Fitting a minibinder to a PTS EIIA domain

How can a small protein cover greasy side chains while also satisfying the charges and exposed backbone around them? That is the problem posed by this site on a PTS EIIA type-2 domain-containing protein from Chromatiales, where leucines and valines lie among arginines, lysines and a histidine.

The target sequence: MNISEILEPGRVLGNVEARSKKRALEILSELLGHAGEECVANDIFENLVQREKLGCTALGRGVAVPHGRSPGLSGPAAAFVKLHEPVDFDAADGERVDLIFGLLVPEETTENQSAALADVTRLMADATLRGSLREATSSSTLYQLLADAADRLTT

The starting binder, 83 residues long: DEEDEEDFEEEDEEDRAAFKRIMAEFAKALAAAGGAKASKKEAKKIAKEVLSKNSGLSKKLVAWYAFEMQFKFLKLKFQAEDQ

Here is the predicted structure of the unmutated complex.
């Protein structure tokens, strides 16, 4: 499965102002609110918050992968947010987070869930990509960087 | 209806406690197998073993726990790779 198939241009947002983890999750939920007919932003927000309470979703190096389950999805859906100012996510490496890759998954299918999560993690492990994302000045550039990098992972 | 809400909240607390216990079981077994140095295949095998020991889980919970075990493993590997 290719990340560019689950990440639409309208779900990539740069230069985002959020002063807290909770606000960042709220913005992410709004981007994901159109992932399926039954995916309501407020429900998504609650799911992301409840998952975060179970344990930090920060990977390190300024990256977090907030995630949750959503009924009514046929496959994973993703959103990406770059924050103007990084926020605290209680990351194990002590770094604040500015690169946020949100992921909604169906409740039933582990294979699609596993592939999406592994691909997002592999994508964000690329230090060159993280640098390019941080240098980007527009949401469309962020999307193109992510889509191009995702295509390289699957080809 | 407060009665329904209280039952739901109590059930959620038990589910959260079970989640944390089962994830701790996975983390302990993964650490014994080498932690971040474990292969993807080894981590998947450990996840299956932990889940098989915890009978009574619905298929949805098994799927969710397997997903979260994978996340925990991938996070560990991400943090172990130096840049």
């Amino acid at each position: 499965m290719n990340i560019s198939e689950i990440l639409e241009p309208g779900r990539v947002l740069g230069n985002v102002e959020a002063r807290s983890k909770k606000r960042a999750l709220e913005i992410l939920s709004e981007l994901l609110g159109h992932a399926g007919e039954e995916c309501v932003a407020n429900d998504i927000f609650e799911n992301l918050v409840q998952r975060e309470k179970l344990g930090c979703t920060a990977l390190g190096r300024g990256v977090a992968v907030p995630h949750g389950r959503s009924p009514g999805l046929s496959g994973p859906a993703a959103a990406f947010v770059k924050l103007h100012e990084p926020v605290d996510f209680d990351a194990a490496d002590g770094e604040r987070v500015d690169l946020i890759f949100g992921l909604l998954v169906p409740e039933e299918t582990t294979e699609n869930q596993s592939a999406a999560l592994a691909d997002v993690t592999r994508l964000m492990a690329d230090a060159t990509l993280r640098g390019s994302l941080r240098e980007a000045t527009s949401s469309s550039t962020l999307y193109q960087l992510l889509a191009d990098a995702a295509d390289r992972l699957t080809t | 209806d407060e009665e329904d809400e209280e039952d739901f909240e109590e059930e959620d607390e038990e589910d959260r406690a079970a989640f944390k216990r089962i994830m701790a079981e996975f983390a302990k077994a993964l650490a014994a197998a080498g932690g971040a140095k474990a292969s993807k295949k080894e981590a998947k095998k450990i996840a299956k073993e932990v889940l098989s020991k915890n009978s009574g889980l619905s298929k949805k919970l098994v799927a969710w726990y397997a997903f979260e075990m994978q996340f925990k493993f991938l996070k560990l590997k991400f943090q172990a790779e130096d840049q």

None of these binders has been made or assayed, and all structures and outcomes are computed. Every swap is in the binder, and each variant is compared with the working design, the best one so far. At the outset, the binder touches the target through its first and third helices.

Problem. What follows from changing alanine 63 to asparagine, phenylalanine 71 to isoleucine, leucine 74 to serine and glutamate 81 to tyrosine?

Solution. Predicted binding is much weaker, so the starting design stays. In the third helix, Phe71 lies against target Thr57, Leu59, His67 and Leu117, whereas Ile71 reaches only target Ala118. Ser74 keeps target Thr121 but gives up leucine's contacts with Leu117 and Ala118. Lost hydrophobic packing is the likely cause, though no swap is isolated.

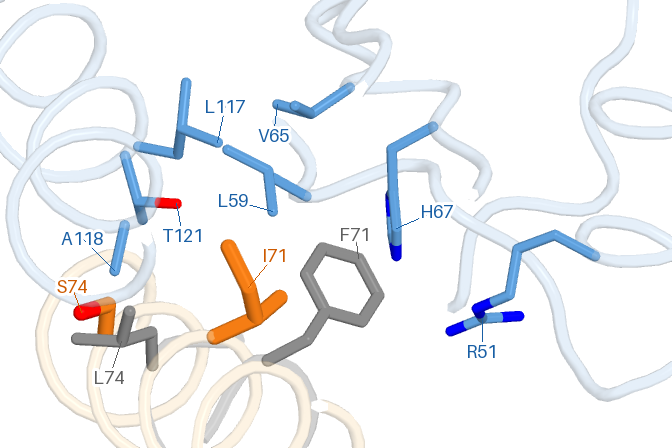
Phenylalanine 71 to isoleucine and leucine 74 to serine near target Leu59, His67 and Leu117, with old side chains gray, new ones orange and target residues blue. Here and below, any dashes link polar atoms that lie close in one sampled model; the text follows the consensus of the predictions, so the two can differ.

Problem. How does the binder fare with arginine 16 to isoleucine, glutamate 68 to tyrosine, leucine 74 to phenylalanine and glutamine 83 to methionine?

Solution. This variant is far inferior by the score and is dropped. Glu68 forms a salt bridge with target Arg51 and a hydrogen bond to target His67, and Tyr68 makes neither. Ile16 only grazes target Leu54, while Phe74 keeps leucine's partners. The missing polar bonds may account for part of the loss.

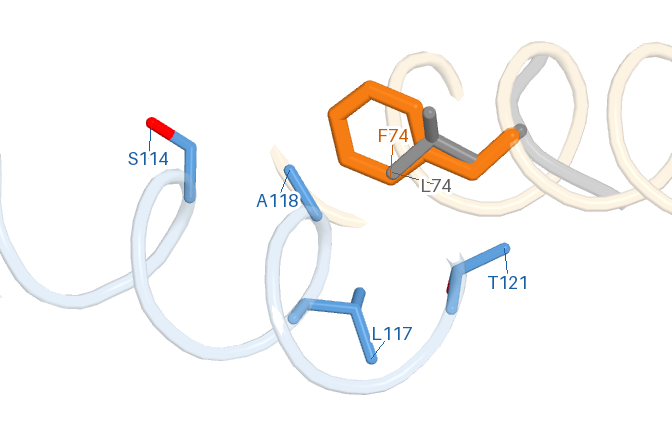
Leucine 74 to phenylalanine, beside target Leu117, Ala118 and Thr121.

Problem. What about phenylalanine 19 to valine, glutamate 68 to proline, leucine 74 to tyrosine and glutamate 81 to aspartate?

Solution. The set is predicted to be very harmful and is discarded. No reliable placement of the binder emerges, so contacts cannot explain the result. Proline may disturb the third helix, and tyrosine may crowd leucine's space.

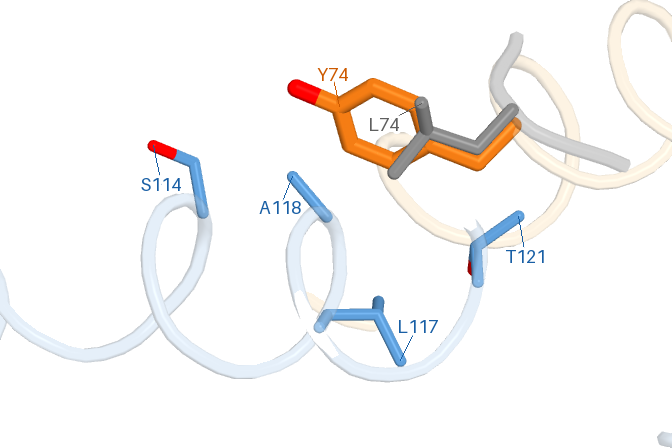
Leucine 74 to tyrosine, beside target Leu117, Ala118 and Thr121.

Problem. What is the effect of lysine 60 to leucine with glutamate 81 to alanine?

Solution. Predicted binding is about the same, and the working design stands. Lys60's salt bridge to target Glu107 gives way to leucine resting on target Glu108, while Ala81's backbone hydrogen-bonds to target Arg61. The bridge seems either dispensable or compensated.

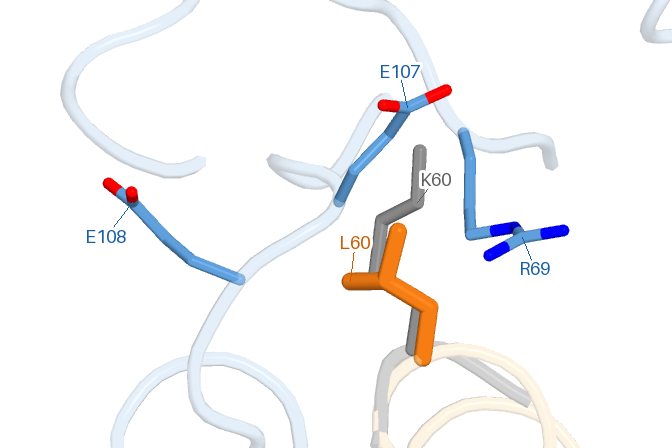
Lysine 60 to leucine, near target Glu107 and Glu108.

Problem. What comes of glutamate 3 to isoleucine, lysine 40 to aspartate, tryptophan 64 to phenylalanine and aspartate 82 to asparagine?

Solution. Together they are expected to enhance affinity, and all four enter the working design. Ile3, in the opening loop, gains contact with target Glu52 and Lys53. Phe64 keeps target Arg69 and trades target His67 and Gly68 for Leu54, which binder Lys20 releases. Asn82, ending the third helix, hydrogen-bonds to target Arg130 and, through its own backbone, to target Arg61. Asp40 makes no lasting contact. Any of the new interactions could contribute.

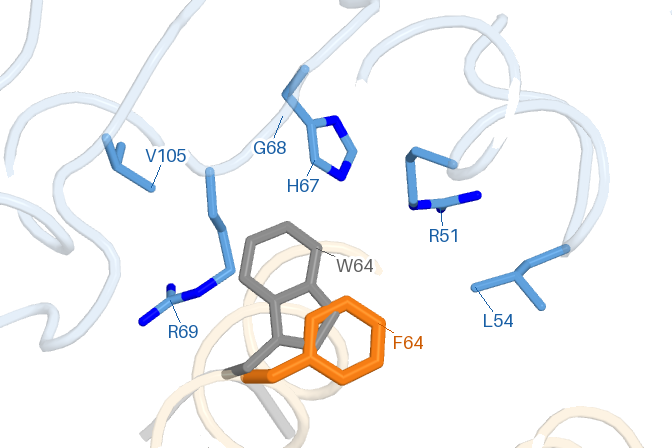
Tryptophan 64 to phenylalanine, among target Leu54, His67 and Arg69.

Problem. What happens with aspartate 4 to tryptophan, glutamate 5 to tryptophan, lysine 60 to threonine and phenylalanine 78 to asparagine?

Solution. Predicted binding is far weaker, and nothing is kept. Phe78 fills a pocket lined by target Leu59, Gly60, Arg61, Val63, Thr121, Met124 and Ala125. Asn78 offers only a hydrogen bond to the backbone of target Leu59, and Thr60 loses the salt bridge. Both tryptophans find new contacts, around target Lys22 and Lys53, but the emptied pocket probably outweighs them.

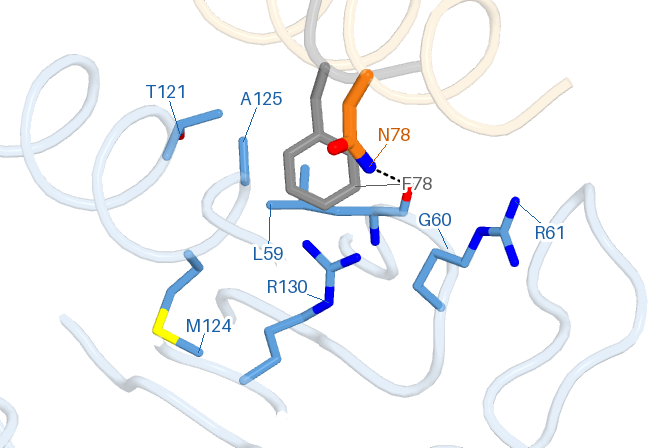
Phenylalanine 78 to asparagine, among target Leu59, Met124 and Ala125.

Problem. How do glutamate 2 to leucine, isoleucine 3 to tyrosine, phenylalanine 19 to leucine and phenylalanine 71 to tyrosine compare?

Solution. The variant is inferior by the score and is set aside. Tyr71 retains the ring's partners and adds a hydrogen bond to the backbone of target Thr57. Leu19 still meets target Leu54, but Tyr3 loses the contacts Ile3 makes. That loss, or the cost of stripping water from Tyr71's hydroxyl, may be responsible.

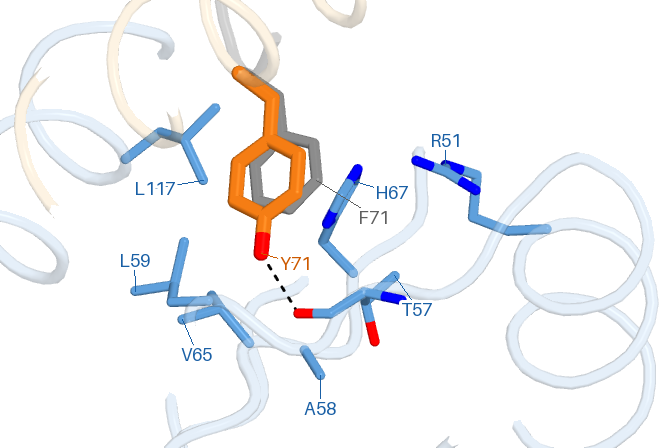
Phenylalanine 71 to tyrosine, near target Thr57, Val65 and His67.

Problem. What results from phenylalanine 8 to glutamate with glutamate 68 to proline?

Solution. The pair is expected to reduce affinity and is rejected. Pro68 touches target Arg51 but forms neither the salt bridge nor the hydrogen bond to target His67. Binder Lys60, Phe64 and Gln70 also lose contacts, suggesting a shifted helix. Phe8 has only a glancing contact to lose.

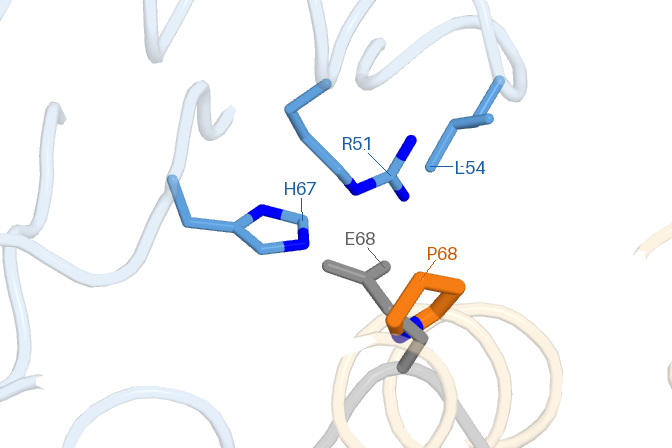
Glutamate 68 to proline, near target Arg51 and His67.

Problem. Where do aspartate 1 to lysine, arginine 16 to tyrosine, phenylalanine 64 to tyrosine and phenylalanine 71 to asparagine lead?

Solution. They are predicted to be strongly harmful, so the working design holds. Asn71 hydrogen-bonds to target His67 but abandons target Thr57 and Leu59. Tyr64 leaves target Leu54, though Tyr16 stays against it. A polar bond seems a poor substitute for a buried ring.

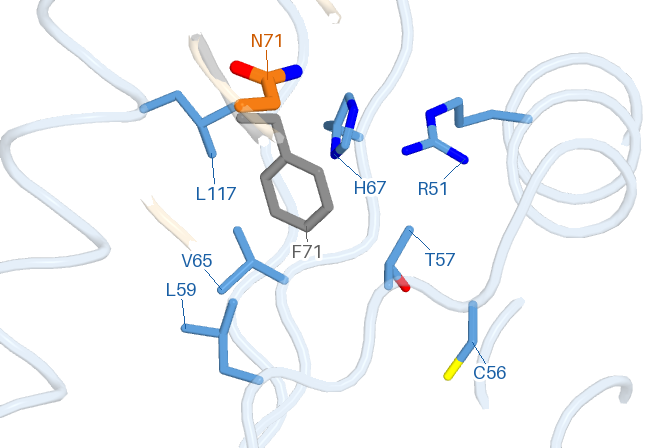
Phenylalanine 71 to asparagine, near target Thr57, Leu59 and His67.

Problem. What do glutamate 5 to alanine and phenylalanine 8 to glycine do?

Solution. They are predicted to be harmless, but bring no gain and are not adopted. Glu5 has no stable partner and Phe8 merely brushes target Lys53, so trimming these loop side chains presumably removes little.

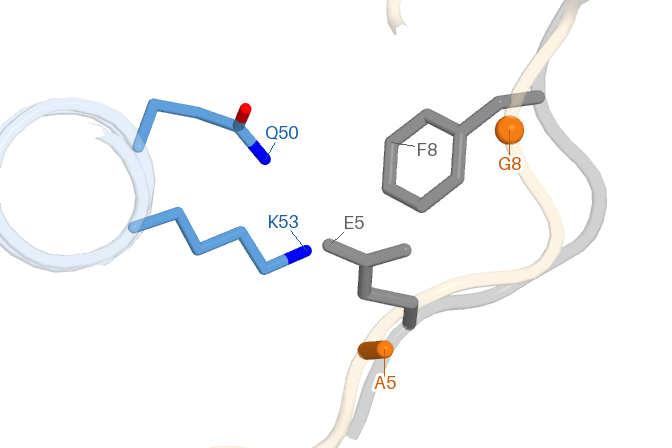
Phenylalanine 8 to glycine and glutamate 5 to alanine, with target Gln50 and Lys53.

Problem. What follows from lysine 44 to glutamate, phenylalanine 67 to glutamate, glutamate 68 to asparagine and phenylalanine 78 to valine?

Solution. By the score this variant is greatly inferior, and it is dropped. Binder Glu67 gains a salt bridge to target Arg69 but loses the ring's contacts with target His67 and Val105. Asn68 hydrogen-bonds to target Arg51 without balancing its charge, and Val78 reaches only target Leu59 and Ala125. Several losses probably add up.

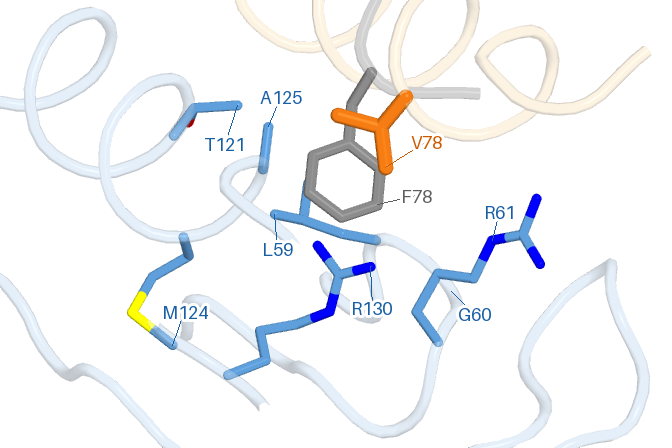
Phenylalanine 78 to valine, among target Leu59, Met124 and Ala125.

Problem. How does the binder respond to glutamate 2 to alanine and glutamate 81 to methionine?

Solution. Expected affinity is essentially unchanged, and neither swap is kept. Met81 settles against target Ala125 and its backbone bonds to target Arg61, but binder Asn82 lets go of target Arg61 and Arg130. Gains and losses may cancel.

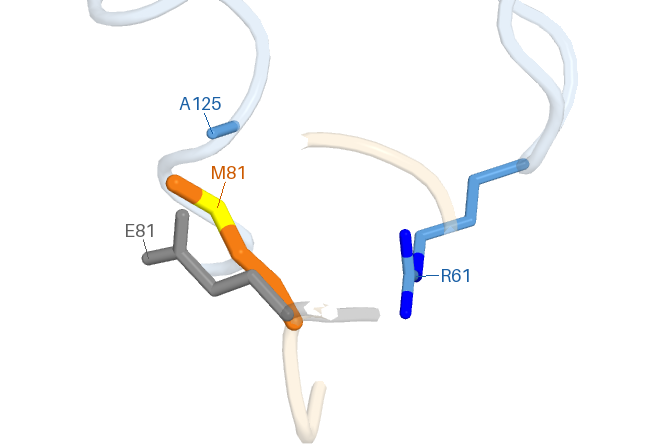
Glutamate 81 to methionine, beside target Arg61 and Ala125.

Problem. What about glutamate 5 to glutamine with lysine 75 to serine?

Solution. The variant is about level by the score, leaving the working design in place. Lys75 hydrogen-bonds to the backbone of target Cys56 and Ala58, whereas the short Ser75 only skims target Leu59. Perhaps those bonds barely repay the cost of taking lysine out of water.

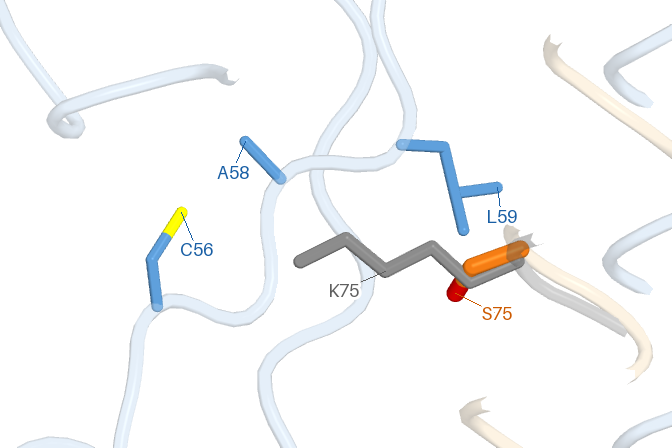
Lysine 75 to serine, near target Cys56, Ala58 and Leu59.

Problem. What is the effect of isoleucine 3 to arginine, glutamate 5 to phenylalanine, glutamate 68 to aspartate and glutamine 83 to glutamate?

Solution. These swaps are expected to reduce affinity, and none is retained. Asp68 preserves the salt bridge and hydrogen bond but no longer lies against target His67. Arg3 leaves target Glu52 and Lys53, although Phe5 finds target Lys22, Val49 and Lys53. The shorter acid or the missing isoleucine could explain the decline.

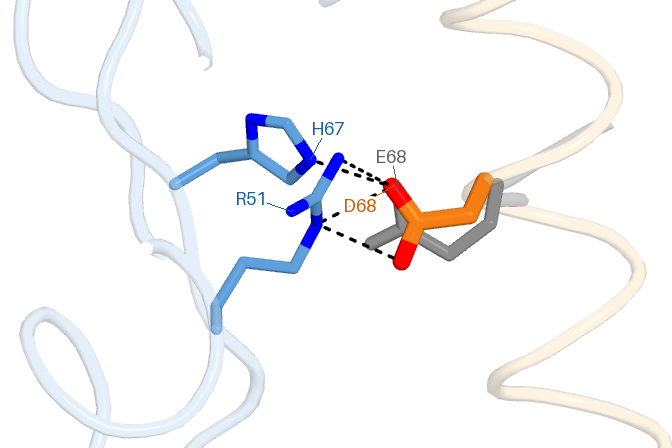
Glutamate 68 to aspartate, near target Arg51 and His67.

Problem. What comes of glutamate 6 to phenylalanine with lysine 75 to arginine?

Solution. Predicted binding is stronger, and both swaps join the working design. Where Glu6 has no lasting partner, Phe6 nestles against target Leu25 and Val49, along with target Lys21, Lys22, Glu52 and Lys53. Target Lys53 also gains a hydrogen bond with binder Asp7's backbone and a salt bridge with binder Asp12. Arg75 simply repeats lysine's contacts, so anchoring of the opening loop is a plausible explanation, although neither swap is tested alone.

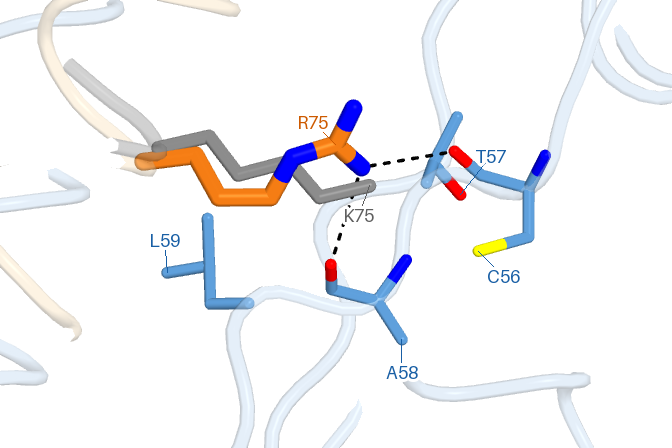
Lysine 75 to arginine, near target Cys56, Ala58 and Leu59.

Problem. What happens with aspartate 4 to threonine and arginine 75 to proline?

Solution. The pair is predicted to be very harmful and is discarded. Pro75 still touches target Leu59 but loses arginine's hydrogen bonds, and Thr4 leaves target Ser20. Serine forgoes the same bonds at little apparent cost, so proline probably distorts the helix. Consistent with that, binder Gln79 loses its bond to the backbone of target Leu59.

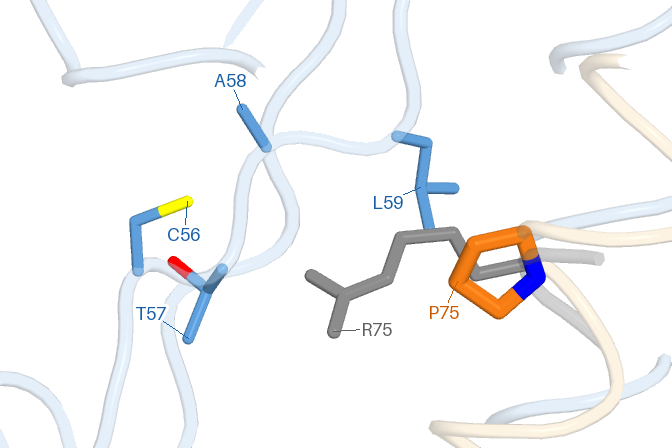
Arginine 75 to proline, near target Cys56, Ala58 and Leu59.

Problem. How does the binder fare with lysine 77 to arginine and glutamine 79 to arginine?

Solution. Predicted binding hardly moves, so the working design stays. Arg79 keeps glutamine's hydrogen bond to the backbone of target Leu59 and adds one to that of target Ala58, with no evident benefit. Neither side chain at position 77 engages the target steadily.

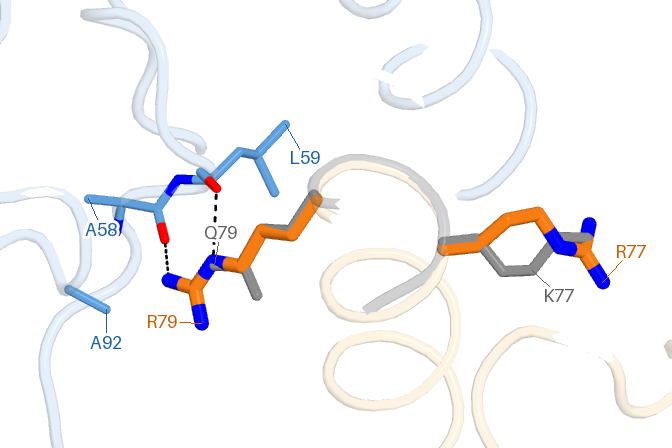
Glutamine 79 to arginine and lysine 77 to arginine, with target Ala58, Leu59 and Ala92.

The best design overall, superior to the start by the score, carries Ile3, Phe6, Asp40, Phe64, Arg75 and Asn82, and its interface is predicted with confidence.

Its sequence: DEIDEFDFEEEDEEDRAAFKRIMAEFAKALAAAGGAKASDKEAKKIAKEVLSKNSGLSKKLVAFYAFEMQFKFLRLKFQAENQ

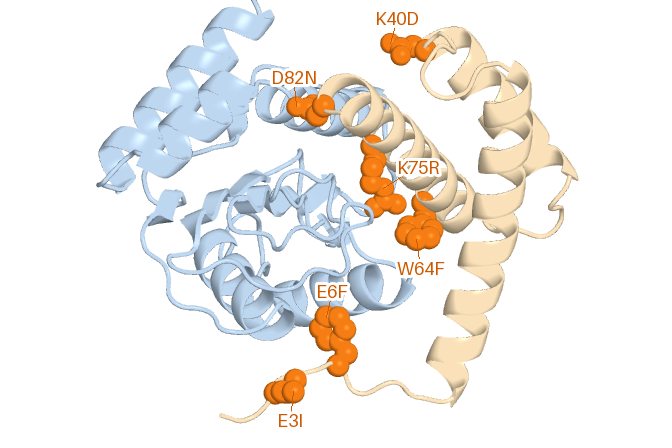
The whole final complex, with the target pale blue, the binder pale orange and side chains that differ from the start as orange spheres.

The predictions favor a binder whose third helix carries the interface: Phe78 in the pocket by target Leu59 and Met124, with Phe67, Phe71 and Leu74 around target Leu117. Among these nonpolar side chains they favor Glu68, which pairs with target Arg51 and His67. At the edges, the preferred design places Phe6 on target Leu25 and Val49, Phe64 on target Leu54, and Asn82 beside target Arg61 and Arg130. Because the swaps come in groups, each single preference is an inference.

Binder positions 60, 77, 79 and 81 appear to tolerate some change. The predictions argue against proline in the third helix, smaller or polar replacements for its buried rings, aromatic bulk or serine at 74, and loss of the negative charge at 68.